# A nanobody against a DUF2794 domain protein

Our starting design was a nanobody that lay across a patch of helices and loops on its target, a DUF2794 domain-containing protein from a Rhodospirillaceae bacterium. The structures and binding effects described here all came from computation, and none was measured.

Target sequence: MSSFKEIPNNLLELDLSAFSKDDVKCIQDLGYKQRLCYRWFRYERSREPGHDQFVIYSGARGKTPYASYRIERHSDALYSLSSQRTGKNIATGRTIQSVIKHLPDDFFYSR

Starting nanobody: DVQLQASGGGSVQAGGSLRLSCVASQNISNPNPMGWYRQVPGSQRERVALILDDFINYAGSVEGRFTISRDNAKNSIYLQMNNLKPEDSAVYYCRASARGDYWGQGTQVTVSS

Structure prediction before any mutation:
Amino acid sequence: MSSFKEIPNNLLELDLSAFSKDDVKCIQDLGYKQRLCYRWFRYERSREPGHDQFVIYSGARGKTPYASYRIERHSDALYSLSSQRTGKNIATGRTIQSVIKHLPDDFFYSR
Amino acid sequence: DVQLQASGGGSVQAGGSLRLSCVASQNISNPNPMGWYRQVPGSQRERVALILDDFINYAGSVEGRFTISRDNAKNSIYLQMNNLKPEDSAVYYCRASARGDYWGQGTQVTVSS
């Protein structure tokens, strides 16, 4: 007879925050399309327990103003999109696609 | 310079459909972003739909009713507007980005109840 008398705390604290390979490809594909439109694109990724994020940047070549946005995946697997400059939440959703569709115009167009 | 000519507006009753067209004067190759915007007098223009290659988005108020599409051979985008509501009444503008940011002159859509 065997039984689990104790469940480890890490089994009770699921962390679903990591971006999938498809999520990463989605961001990379977005950047590729921006570069084909003569916009520069960069991203920075940081990963912590309970939290994964991209900060993405894009702007017209030779111009000072640029757009910057933060995409996060949280421990409950929800995604959020927010302004990197102001911190204001723009969208929340269950997929990366559902949040990036709310990227404001300054990401896609000249200032 | 790229010139954009929007057309296809008109008057319809609520529940009706219209198809807007926007033709560019020069070849605007995929994946240059293009989109549809609308403006009611006294308000700011709002984005209705955007297309960038296979990336498409819609304003929440039109999702499921409007469809943006693109025909690169004709340098054109379209907006199929179904199940129209009075609140969809506005001047509709197309927009394109290439080496600059270009707007069409607009086409009026009027939806009566």

Residues are numbered sequentially along each chain, without an antibody numbering scheme.

In CDR1, the binder's P31 rested on the target's L36 and C37, and its P33 on the target's C37, F108 and Y109. In CDR2, L50, L52 and F55 gathered around the target's F108, while D54 formed a salt bridge with the target's K33. The target's D105 was held by Y37 and R47 from the binder's framework and by R95 from CDR3. Further along CDR3, S97 and R99 lay against the target's Y109 and Y38, respectively.

Each mutant was made from the best design up to that point, which I'll call the working design, and was compared with it.

## CDR1 and the edge of CDR2

P to L at position 31, together with D to E at position 101 in the binder, was predicted to weaken binding greatly. P31 had sat against the target's L36 and C37, whereas the binder's D101 only grazed the target's Y109 and S110. The mutant had no reliable docking position, so I can't tell you its new contacts. Losing proline's rigidity may have loosened CDR1, but the two replacements could not be separated, and neither was kept.

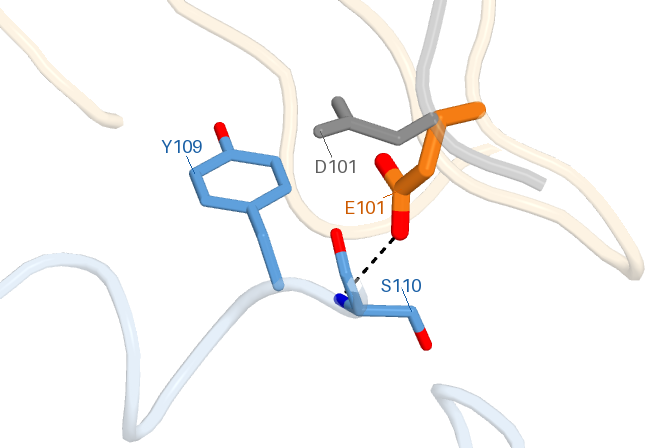
D to E at binder position 101 near the target's Y109 and S110, with the old side chain in gray, the new one in orange and target residues in blue. Throughout, dashed lines are the polar contacts of just the one model drawn; the description keeps to bonds found in a majority of the models.

With P to S at position 33, the modelled complex seemed far more loosely bound. The proline ring had nestled against the target's C37, F108 and Y109, and the serine mutant could not be placed with confidence. Serine is small, polar and less constrained, so it plausibly gave up both a nonpolar contact and some of the loop's shape. The proline stayed.

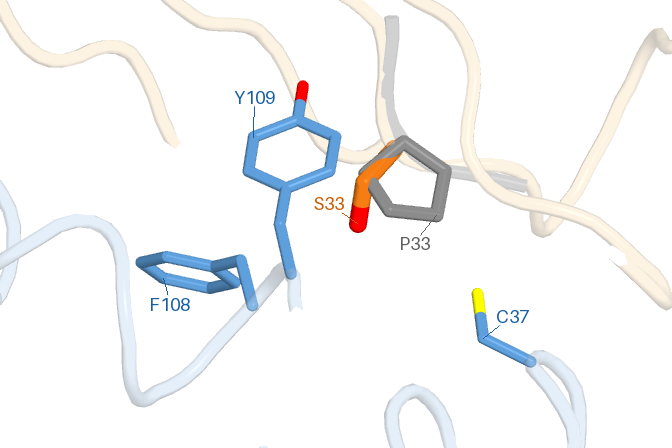
P to S at binder position 33, with the target's C37, F108 and Y109.

For F to T at position 55 combined with R to T at position 95, the prediction was strongly affinity-reducing. F55 had covered the target's I100 and F108, and R95 had paired with the target's D105 while lying against its Y109. Threonine offers neither a broad ring nor a positive charge, and no convincing complex emerged. Either loss might have been responsible, and both replacements were dropped.

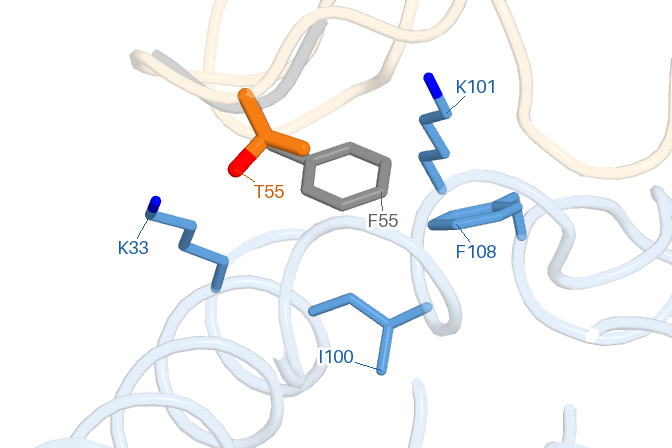
F to T at binder position 55, laid onto the earlier design's pose, with the target's K33, I100, K101 and F108.

Here was the takeaway for N to L at position 32 with F to I at position 55: predicted binding improved. Position 32 only brushed the target's C37, both before and after. At position 55, the contacts with the target's I100 and F108 gave way to one with its K101, and the binder's N57 gained a hydrogen bond to the target's H102. Perhaps the smaller side chain let CDR2 settle differently, although the leucine may have contributed too. Both replacements entered the working design.

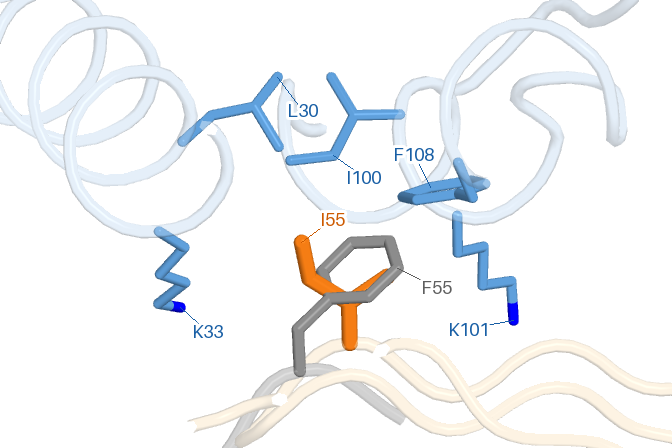
F to I at binder position 55, with the target's L30, K33, I100, K101 and F108.

The mutant with L to Y at position 32 and I to T at position 56 was built from that new working design, and it was predicted to be much the weaker binder. L32 had only skimmed the target's C37, and I56 its K101, yet the mutant found no dependable fit. Such light contacts did not explain so large an effect. The binder's own loop shapes may have been disturbed, and the pair was discarded.

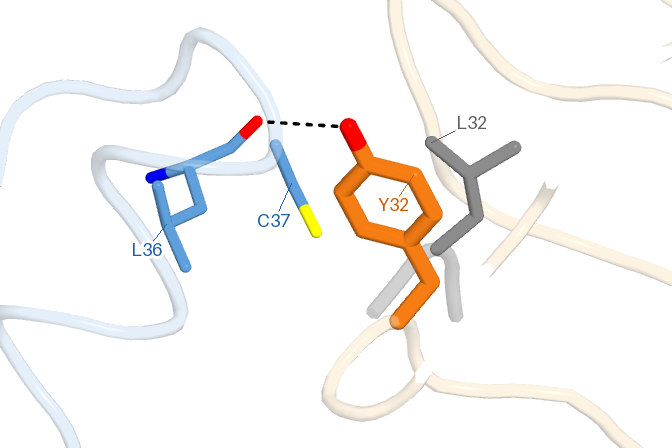
L to Y at binder position 32, with the target's L36 and C37.

## CDR3 and the flanking loops

R to Y at position 95 in the binder was predicted to weaken binding sharply. This time the position changed alone. Arginine had supplied both a salt bridge to the target's D105 and a long side chain to lay against its Y109. Tyrosine can pack against another ring, but it cannot balance an aspartate's charge, which may be why the mutant had no credible bound arrangement. R95 was retained.

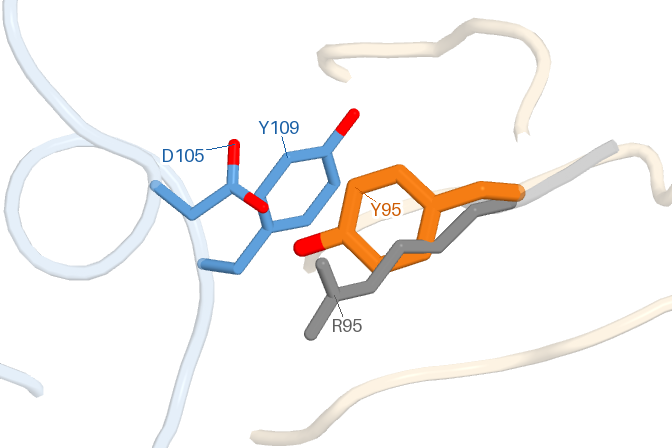
R to Y at binder position 95, laid onto the earlier design's pose, with the target's D105 and Y109.

With P to I at position 31 and R to K at position 95, the computed complex seemed much more loosely bound, and its geometry was uncertain. In the working design, P31 touched the target's L36, and R95 still engaged the target's D105 and Y109. Lysine kept the charge, but it lacks arginine's flat, hydrogen-bonding tip, while isoleucine lacks proline's backbone constraint. We could not tell which mattered more, and neither went forward.

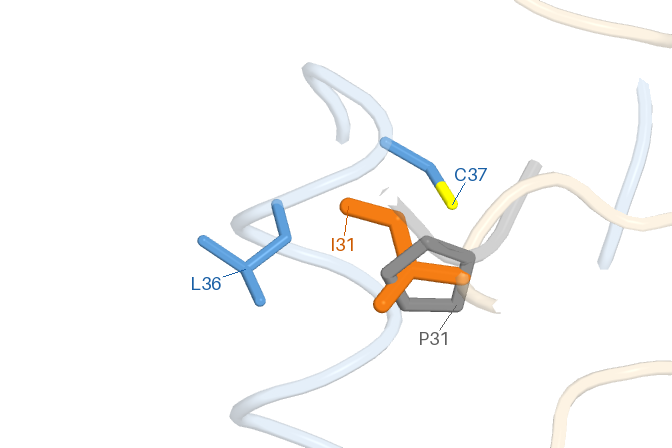
P to I at binder position 31, with the target's L36 and C37.

The prediction for G to H at position 100 was affinity-reducing. The glycine had just reached the target's S110, and the histidine made no consistent contact with the target at all. Elsewhere, the binder's R47 gained some packing against the target's D105, without making up the difference. Glycine allows backbone turns that other residues resist, so CDR3 may have needed that freedom. The working design kept it.

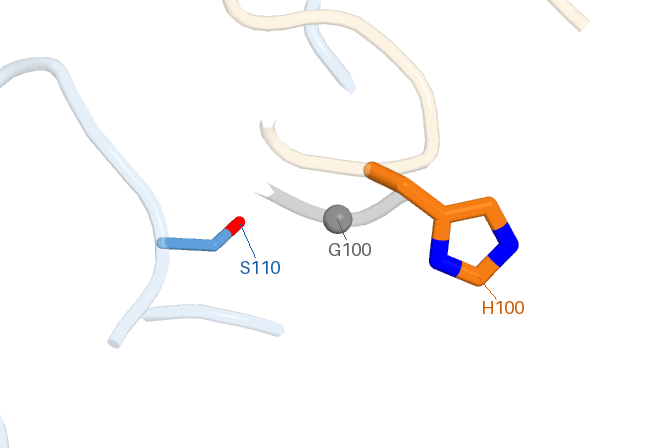
G to H at binder position 100, with the target's S110.

## CDR2 and CDR3 around the target's F108 and Y109

For I to Y at position 55, the takeaway was that predicted binding deteriorated badly. Isoleucine had leaned on the target's K101, and the tyrosine mutant could not be docked reliably. Remember that phenylalanine had fitted here in the starting design, so a ring as such was not forbidden. The added hydroxyl may have been hard to accommodate, or the earlier replacement at position 32 may have altered the fit. I55 remained.

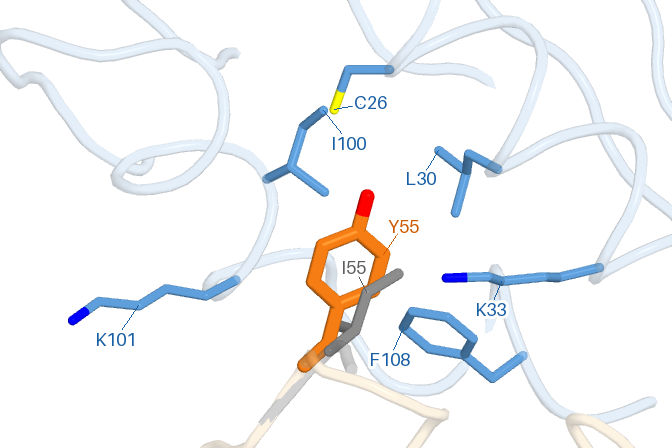
I to Y at binder position 55, with the target's C26, L30, K33, I100, K101 and F108.

The mutant with L to F at position 50 was built from the same working design, and it was predicted to be the stronger binder. Its partners did not change: both side chains lay against the target's F108 and Y109. A larger, flatter side chain probably covered those aromatic rings more fully. F50 became part of the working design.

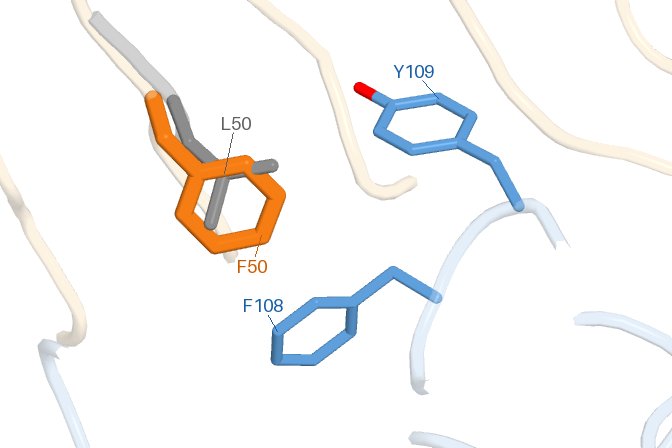
L to F at binder position 50, with the target's F108 and Y109.

S to R at position 97, along with R to S at position 99 in the binder, was predicted to weaken binding severely. S97 had been hydrogen-bonding to the backbone of the target's F108 and touching its Y109, while R99 lay against the target's Y38. The swap preserved net charge but left no trustworthy model of the complex. It may have crowded one spot, emptied the other, or both. Neither replacement was adopted.

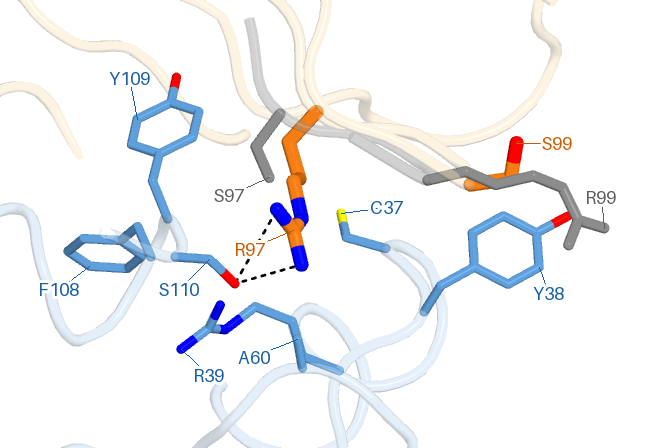
S to R at binder position 97 and R to S at position 99, with the target's C37, Y38, R39, A60, F108, Y109 and S110.

With R to V at position 95, the predicted complex seemed far more loosely bound, with no well-defined position for the nanobody. Valine is short and uncharged, so it could not reproduce the salt bridge to the target's D105 and would offer less surface to its Y109. Taken with the tyrosine result, this suggested that nonpolar packing could not stand in for this arginine. R95 stayed.

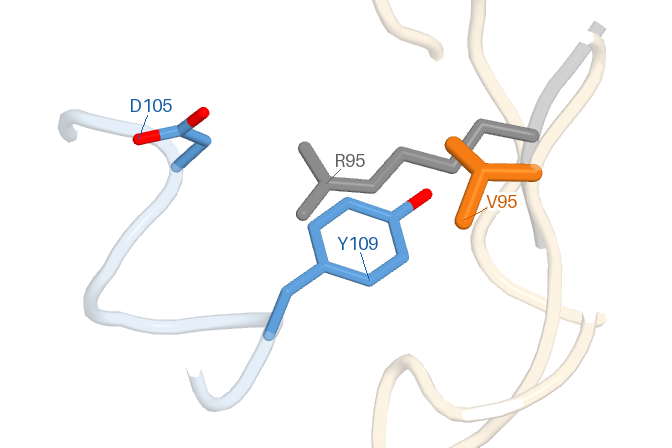
R to V at binder position 95, with the target's D105 and Y109.

For F to R at position 50, the prediction was affinity-enhancing. Arginine kept the phenylalanine's contacts with the target's F108 and Y109. It also added a salt bridge to the target's D105 and hydrogen bonds to the backbone of its K101 and L103, while the binder's N57 gained a hydrogen bond to that same K101 backbone. The site apparently suited a side chain with a nonpolar stem and a charged tip. R50 was carried forward.

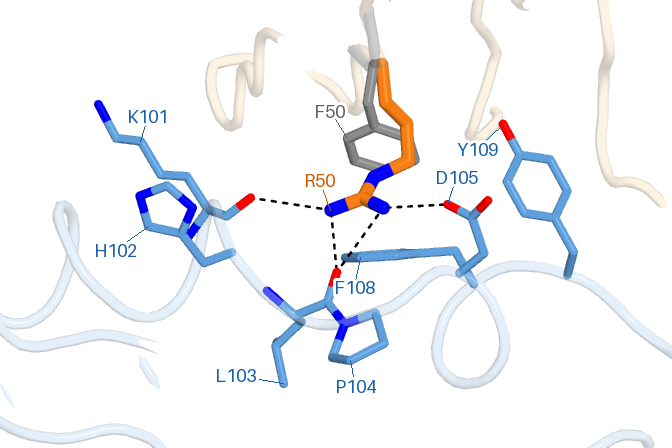
F to R at binder position 50, with the target's K101, H102, L103, P104, D105, F108 and Y109.

And the takeaway for L to M at position 52? Predicted binding improved. Leucine had touched the target's K33 and F108, and methionine held both while reaching its Q34 as well. The binder's P31 also regained contact with the target's C37. A longer, unbranched side chain presumably followed the helix surface more closely, and M52 joined the working design.

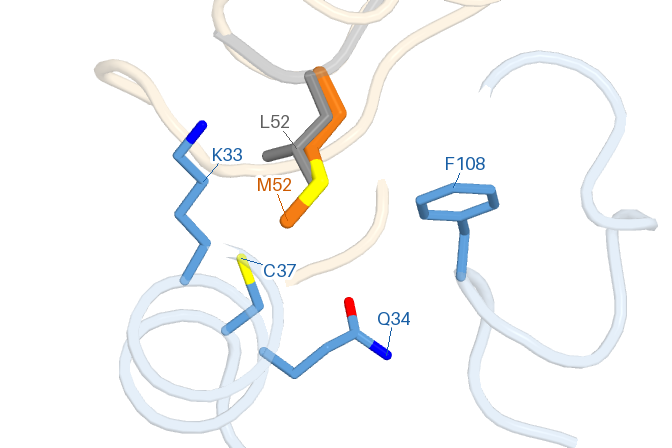
L to M at binder position 52, with the target's K33, Q34, C37 and F108.

The mutant with D to Q at position 101 was built on that design, and it was predicted to be the weaker binder. Aspartate had made only glancing contact with the target's Y109 and S110, whereas glutamine settled against Y109. So the contacts did not account for the loss, and the aspartate may have mattered within the binder itself. It was left in place.

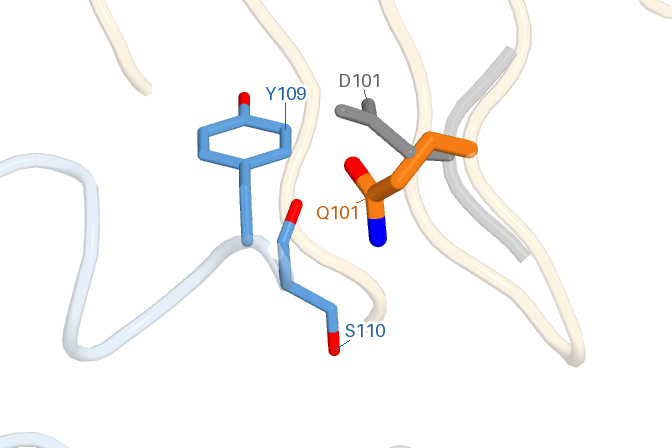
D to Q at binder position 101, with the target's Y109 and S110.

R to L at position 50 in the binder, a return to the starting residue, was predicted to weaken binding. Leucine still met the target's F108 and Y109, but it lost the salt bridge to D105 and the hydrogen bonds to the K101 and L103 backbone. The binder's R47 picked up a hydrogen bond to the target's L103 backbone, which apparently did not compensate. This supported the value of the arginine's polar tip, and R50 was kept.

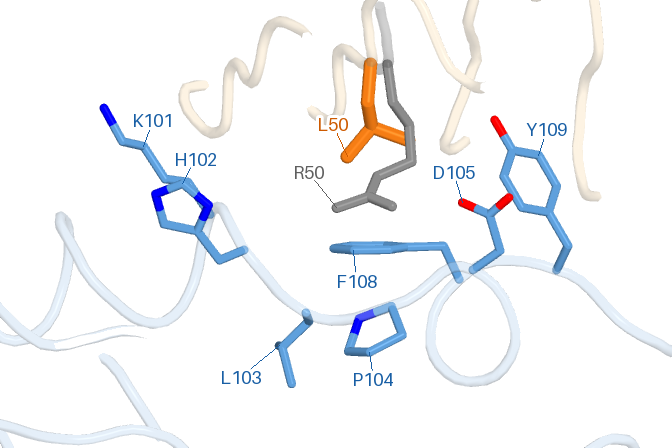
R to L at binder position 50, with the target's K101, H102, L103, P104, D105, F108 and Y109.

## The whole interface

The best design carried N to L at position 32, L to R at position 50, L to M at position 52 and F to I at position 55. It was predicted to bind far better than the start, with a confidently modelled interface.

Final nanobody: DVQLQASGGGSVQAGGSLRLSCVASQNISNPLPMGWYRQVPGSQRERVARIMDDIINYAGSVEGRFTISRDNAKNSIYLQMNNLKPEDSAVYYCRASARGDYWGQGTQVTVSS

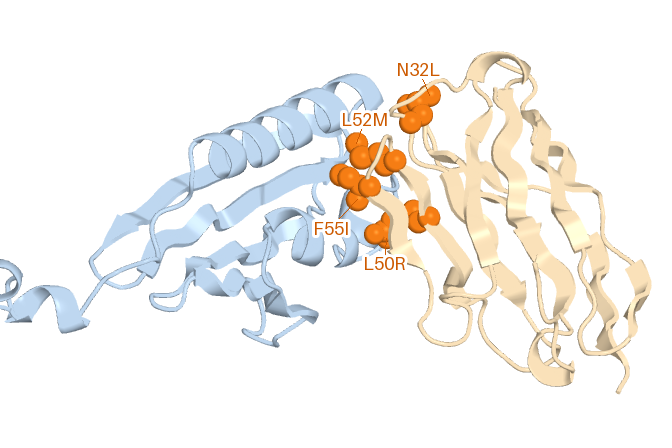
The whole final complex, with the target in pale blue, the binder in pale orange and the side chains that differ from the start as orange spheres.

So what did this target want? Above all, the predictions favored arginines at binder positions 50 and 95, pairing with the target's D105 while packing on its neighbouring aromatic surface. The binder's Y37 and R47 also held D105, and its D53 and D54 paired with the target's K33, though none of those was varied.

Around that charged centre, the predictions favored proline at binder position 33 and a flexible nonpolar methionine at 52. Leucine at 32 and isoleucine at 55 were favored as a pair. P31, I56, S97 and R99 looked worth keeping, although each was changed only alongside another position.

The predictions argued against uncharged residues at 95, serine at 33 and tyrosine at 55. They also argued against treating a light contact as a free position, since replacing the binder's G100 with histidine or its D101 with glutamine lowered the predicted affinity.